Scientist: The target is an alpha/beta fold hydrolase from Mycobacterium, possibly just one domain: MAEPGWIDVTGPAGDLKALTWGPPDGPLALCLHGFPDTPYGWRKLAARLADAGWRVVAPFMRGYAPSAIPSDGSYHVGALMDDALRVRAAAGGTDNDVVIGHDWGAIAATGLAAMPDSPFAKAVLMSVPPSAAFRRRGGSAAERGRMAAHLAR

The starting nanobody, numbered sequentially along its chain, is: QVQLQESGGGVVGPGGSLRLACAFSGRTSGISEAAWFRQTPGEERDFVAAISLSDGSASYGDFVEGRFTITRDNAKNTVNLQMNFLKPEDTADYYCAARAILSAEDYPIYWGQGTQVTVSS

Where does it sit?

Colleague: Against the target's loop residues F35, P36, Y64, Y75, H76 and D103, with V77 and W104 from helices. All structures and outcomes here are computed predictions, not assay results. Each trial is compared with the incumbent, the best design so far.

Scientist: The first trial is R to H at position 99, in CDR3. The arginine rests on target F35 and forms a salt bridge with target D103.

Colleague: Predicted affinity is much lower, with no reliable pose. Histidine is shorter and mostly neutral, and its rigid ring may fit poorly here.

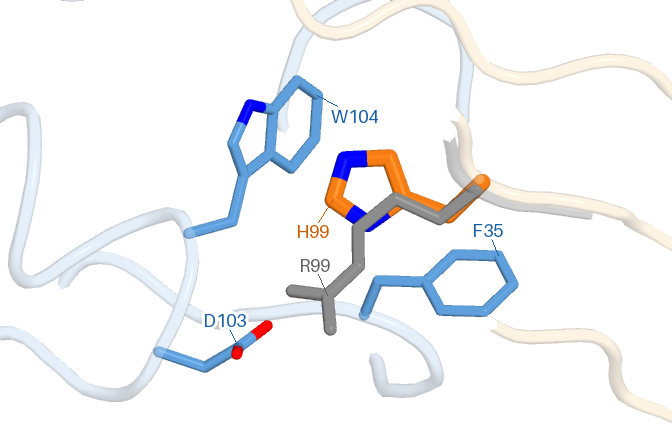
R to H at position 99 near target F35, D103 and W104, with old side chain gray, new orange and target blue. Throughout, dashed lines are the polar contacts of just the one model drawn; only those that persist from model to model count as bonds in the text.

Scientist: What about E to V at position 33, in CDR1? The glutamate lies against target F35.

Colleague: That is a poorer predicted binder, with an uncertain placement. Branched valine may not reproduce glutamate's fit.

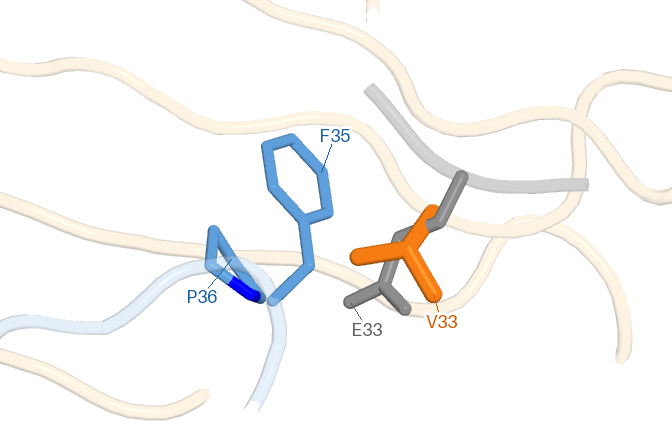
E to V at position 33 near target F35 and P36.

Scientist: And D to S at position 106, in CDR3? The aspartate only grazes target Y75 and H76.

Colleague: The predicted effect is strongly positive, making this the incumbent. Serine also just grazes them, but binder Y107 gains backbone hydrogen bonds to target Y75 and W104. Removing the charge perhaps lets the loop settle.

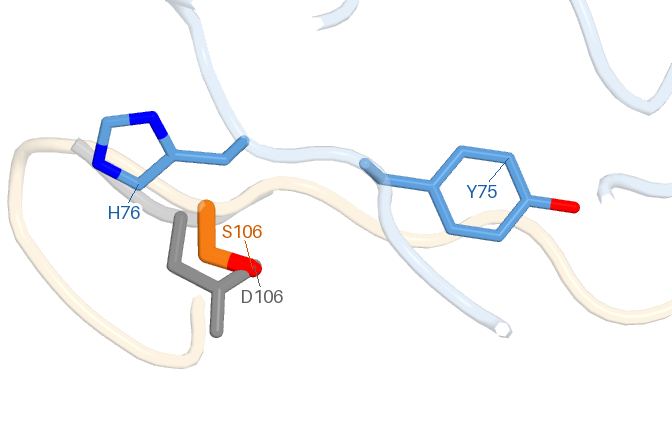
D to S at position 106 near target Y75 and H76.

Scientist: Next come E to D at position 33, A to F at 97 and A to L at 98. The first two original residues contact target F35; the third skims it.

Colleague: The combination is computed to be very unfavorable, without a dependable pose. Added bulk may crowd target F35, though no single mutation can be blamed.

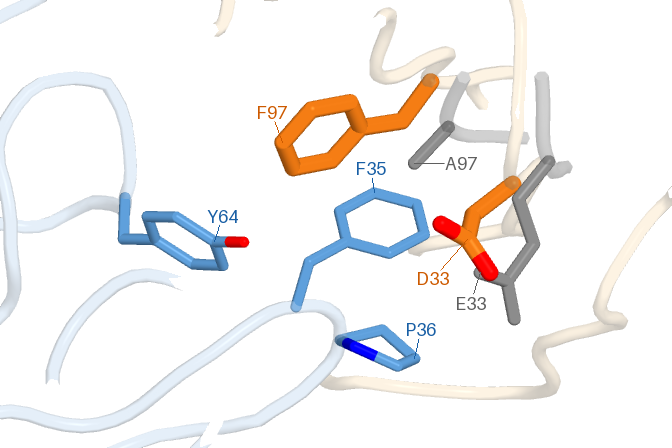
A to F at position 97 and E to D at 33 near target F35, P36 and Y64.

Scientist: How about A to I at position 35, in CDR1? This binder alanine sits against the target's F35.

Colleague: It is a much poorer predicted binder, with no clear placement. There is probably too little room for isoleucine.

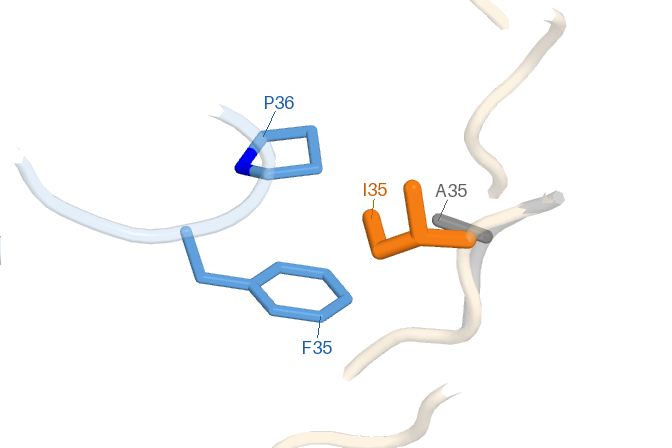
A to I at position 35, overlaid on the earlier pose, near target F35 and P36.

Scientist: Take E to L at position 33, A to G at 98 and S to K at 106. The glutamate meets target F35, the alanine brushes it, and the serine brushes target Y75 and H76.

Colleague: Predicted affinity is far lower, and the pose is uncertain. Glycine could loosen the base of CDR3, but the three effects can't be separated.

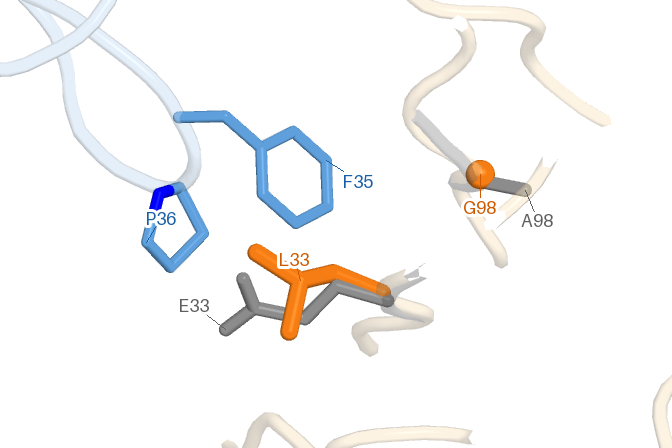
E to L at position 33 and A to G at 98, overlaid on the earlier pose, near target F35 and P36.

Scientist: What of E to R at position 33, that same neighbor of target F35?

Colleague: The predicted effect is strongly negative, and no convincing pose emerges. Arginine adds length and reverses the charge; either might disturb the fit.

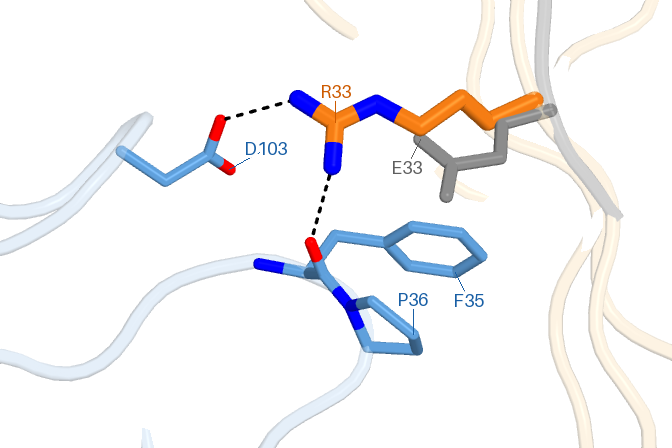
E to R at position 33 near target F35, P36 and D103.

Scientist: Now R to S at position 99, Y to T at 107 and I to L at 109, all in CDR3. The arginine contacts target F35 and D103; the tyrosine, target Y75, W104 and I107; the isoleucine, target F35, G63, Y64, Y75 and W104.

Colleague: Predicted affinity is about unchanged, so the incumbent stays. Serine keeps target F35 but loses the salt bridge, threonine keeps only target W104, and leucine keeps all but W104. The bridge seems dispensable here, though gains may mask losses.

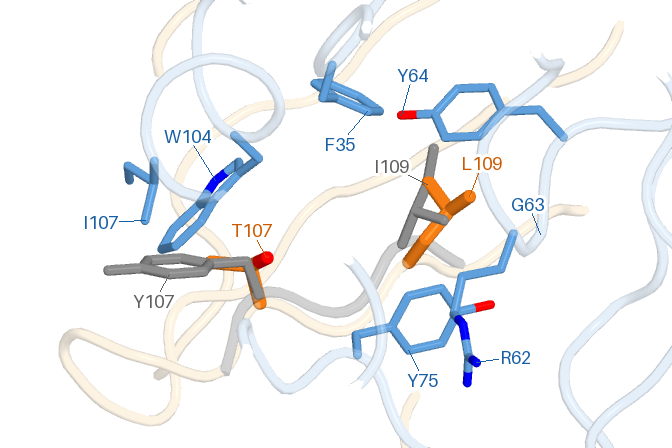
I to L at position 109 and Y to T at 107 near target F35, R62, G63, Y64, Y75, W104 and I107.

Scientist: And P to L at position 108? The proline leans on target Y75.

Colleague: That is computed to be highly unfavorable. Leucine hardly reaches target G73 and Y75. Despite new packing elsewhere, binder Y107 loses both backbone hydrogen bonds and its contact with target I107, suggesting the loop shifts.

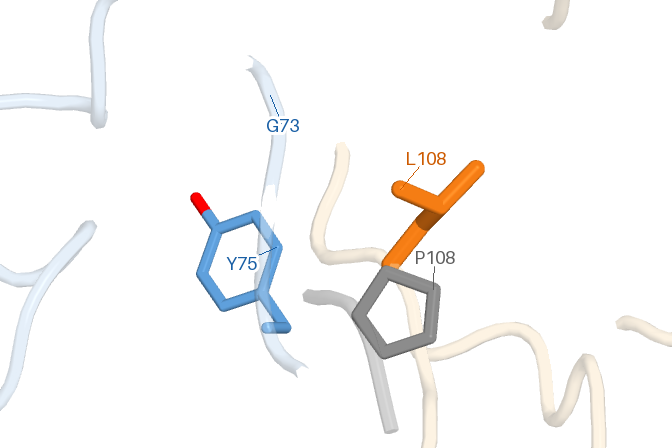
P to L at position 108 near target G73 and Y75.

Scientist: Consider Y to L at position 107. The tyrosine packs against target W104 and I107, and its backbone bonds to target Y75 and W104.

Colleague: Predicted affinity is much lower, with no trustworthy pose. Leucine's shape may suit this spot poorly. Losing the ring isn't a full explanation, since threonine is tolerated alongside other mutations.

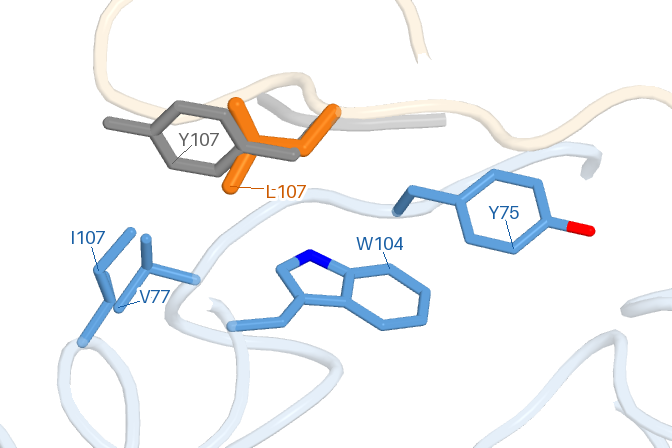
Y to L at position 107 near target Y75, V77, W104 and I107.

Scientist: What does I to L at position 109 do alone? The isoleucine nestles among target F35, G63, Y64, Y75 and W104.

Colleague: It gives a better predicted binder, the new incumbent. Leucine keeps all those partners; binder A35 gains contact with target P36, while binder P108 eases off target Y75. Branching farther from the backbone may suit this aromatic cluster.

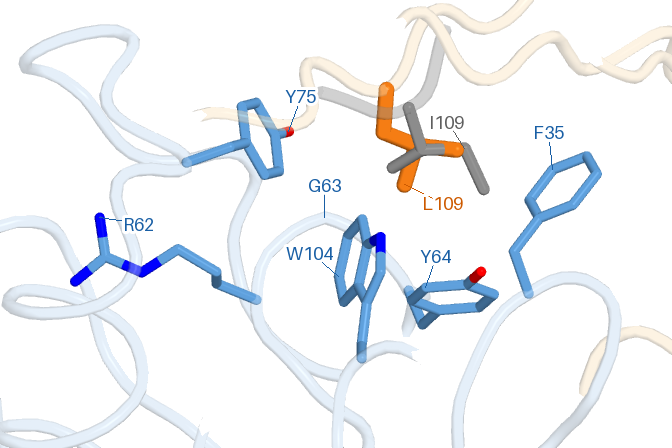
I to L at position 109 near target F35, R62, G63, Y64, Y75 and W104.

Scientist: On this incumbent, what about E to V at position 33, beside target F35?

Colleague: The predicted effect is strongly negative, again without a reliable pose. Hydrophobicity alone apparently can't replace glutamate.

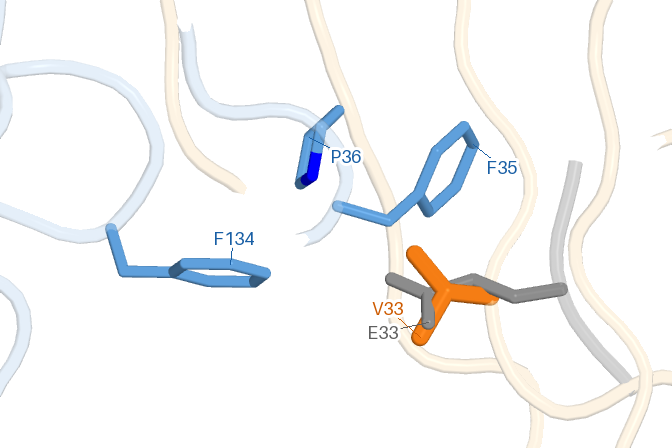
E to V at position 33 near target F35, P36 and F134.

Scientist: Then E to K at position 105, S to P at 106 and L to F at 109. The glutamate hydrogen-bonds to target H76 and, backbone to backbone, target V77. The serine skims target Y75 and H76; the leucine occupies the aromatic cluster.

Colleague: This is a far poorer predicted binder, with an unresolved placement. Charge reversal, a constrained backbone or crowding could each contribute.

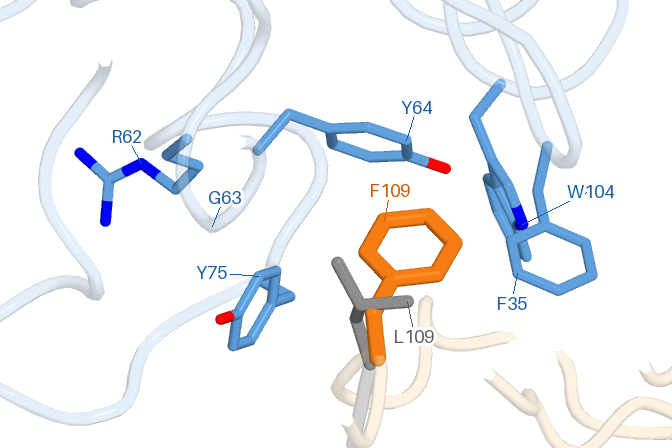
L to F at position 109 near target F35, R62, G63, Y64, Y75 and W104.

Scientist: And E to L at position 105, replacing that partner of target H76 and V77?

Colleague: The predicted effect is neutral, and the incumbent stands. Leucine loses the hydrogen bond to target H76, keeps the backbone bond and packs against target V77, plausibly an even trade.

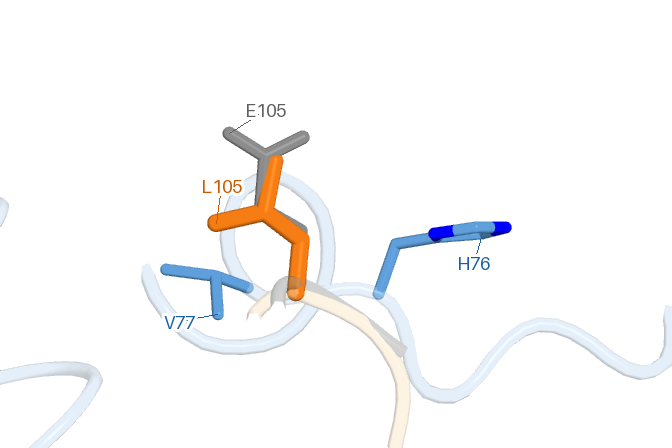
E to L at position 105 near target H76 and V77.

Scientist: How does S to N at position 106 fare, where serine lightly touches target Y75 and H76?

Colleague: Predicted affinity hardly moves, so serine stays. Asparagine rests on target H76. It resembles aspartate in size, hinting that charge is the starting residue's drawback.

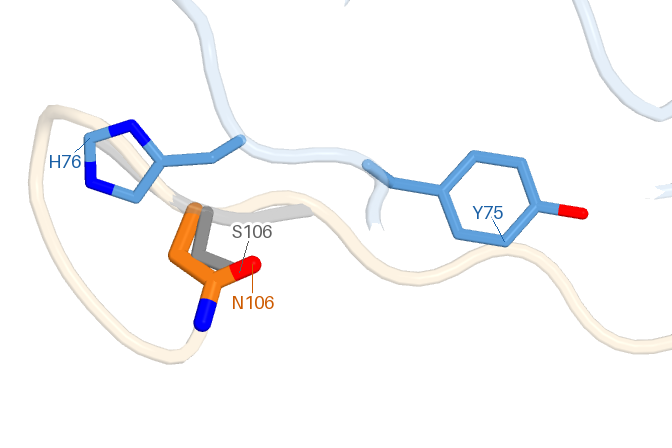
S to N at position 106 near target Y75 and H76.

Scientist: What about A to P at position 98? The alanine scarcely meets target F35.

Colleague: Proline is computed to be very unfavorable, leaving no credible pose. It removes a backbone NH and may distort the base of CDR3.

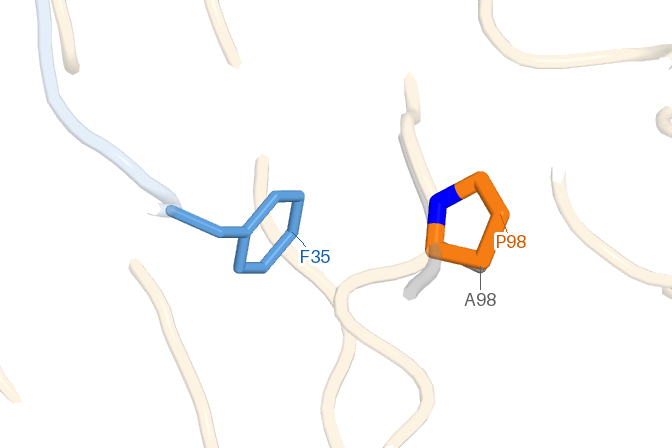
A to P at position 98, overlaid on the earlier pose, near target F35.

Scientist: Take E to L at position 105, Y to F at 107 and P to R at 108. The glutamate engages target H76 and V77, the tyrosine target W104 and I107, and the proline grazes target Y75.

Colleague: Predicted affinity is higher, and this becomes the incumbent. Leucine packs against target H76 and V77, phenylalanine against target Y75, L80 and W104, while arginine skims target G73 and Y75. Binder I101 and S106 gain contacts with target W104 and H76, respectively. Better nonpolar packing is plausible, but leucine alone is neutral and the other mutations aren't isolated.

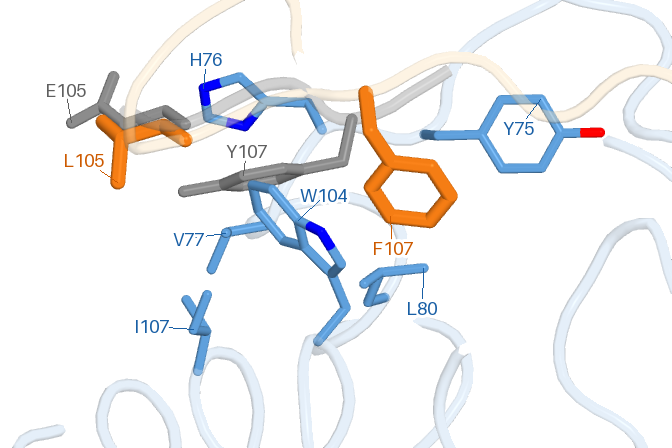
E to L at position 105 and Y to F at 107 near target Y75, H76, V77, L80, W104 and I107.

Scientist: And A to T at position 98, on the fringe of target F35?

Colleague: The predicted effect is negligible, so alanine remains. Threonine makes equally little contact. Binder D62 pairs with target K44 and binder R108 bonds to target G73's backbone, without evident benefit.

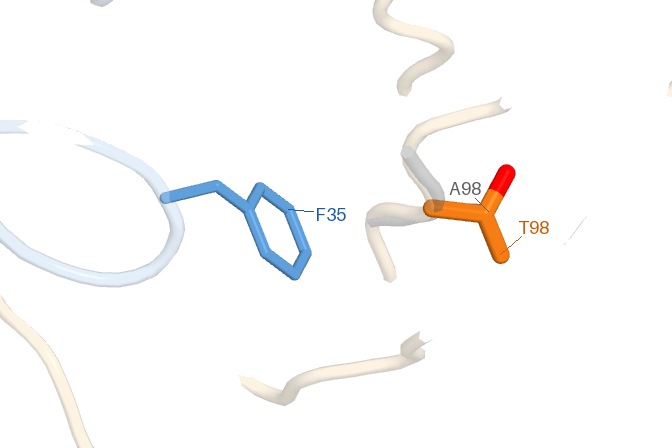
A to T at position 98 near target F35.

Scientist: Which design is best overall?

Colleague: The one carrying L105, S106, F107, R108 and L109, a far better predicted binder than the start, with a confidently modelled interface: QVQLQESGGGVVGPGGSLRLACAFSGRTSGISEAAWFRQTPGEERDFVAAISLSDGSASYGDFVEGRFTITRDNAKNTVNLQMNFLKPEDTADYYCAARAILSALSFRLYWGQGTQVTVSS

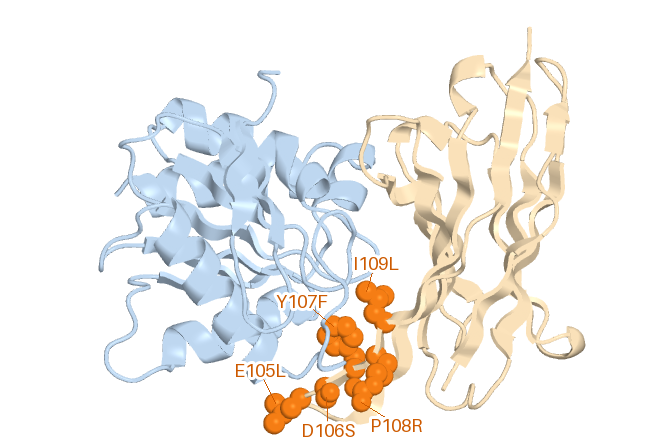
The final complex, target pale blue and binder pale orange, with side chains differing from the start as orange spheres.

Scientist: So what does this target want?

Colleague: The predictions favor nonpolar CDR3 packing against its aromatic residues: leucine at binder position 109, phenylalanine at 107 together with L105 and R108, and a small uncharged residue at 106. Around target F35, they favor keeping binder E33, small A35 and A97, and R99, though serine at 99 passes in one combination. The framework's F37, E44, F47 and W111 also contact the target but go untested. The predictions argue against replacing binder E33, and against isoleucine at 35, proline at 98, histidine at 99, aspartate at 106, and leucine at 107 or 108.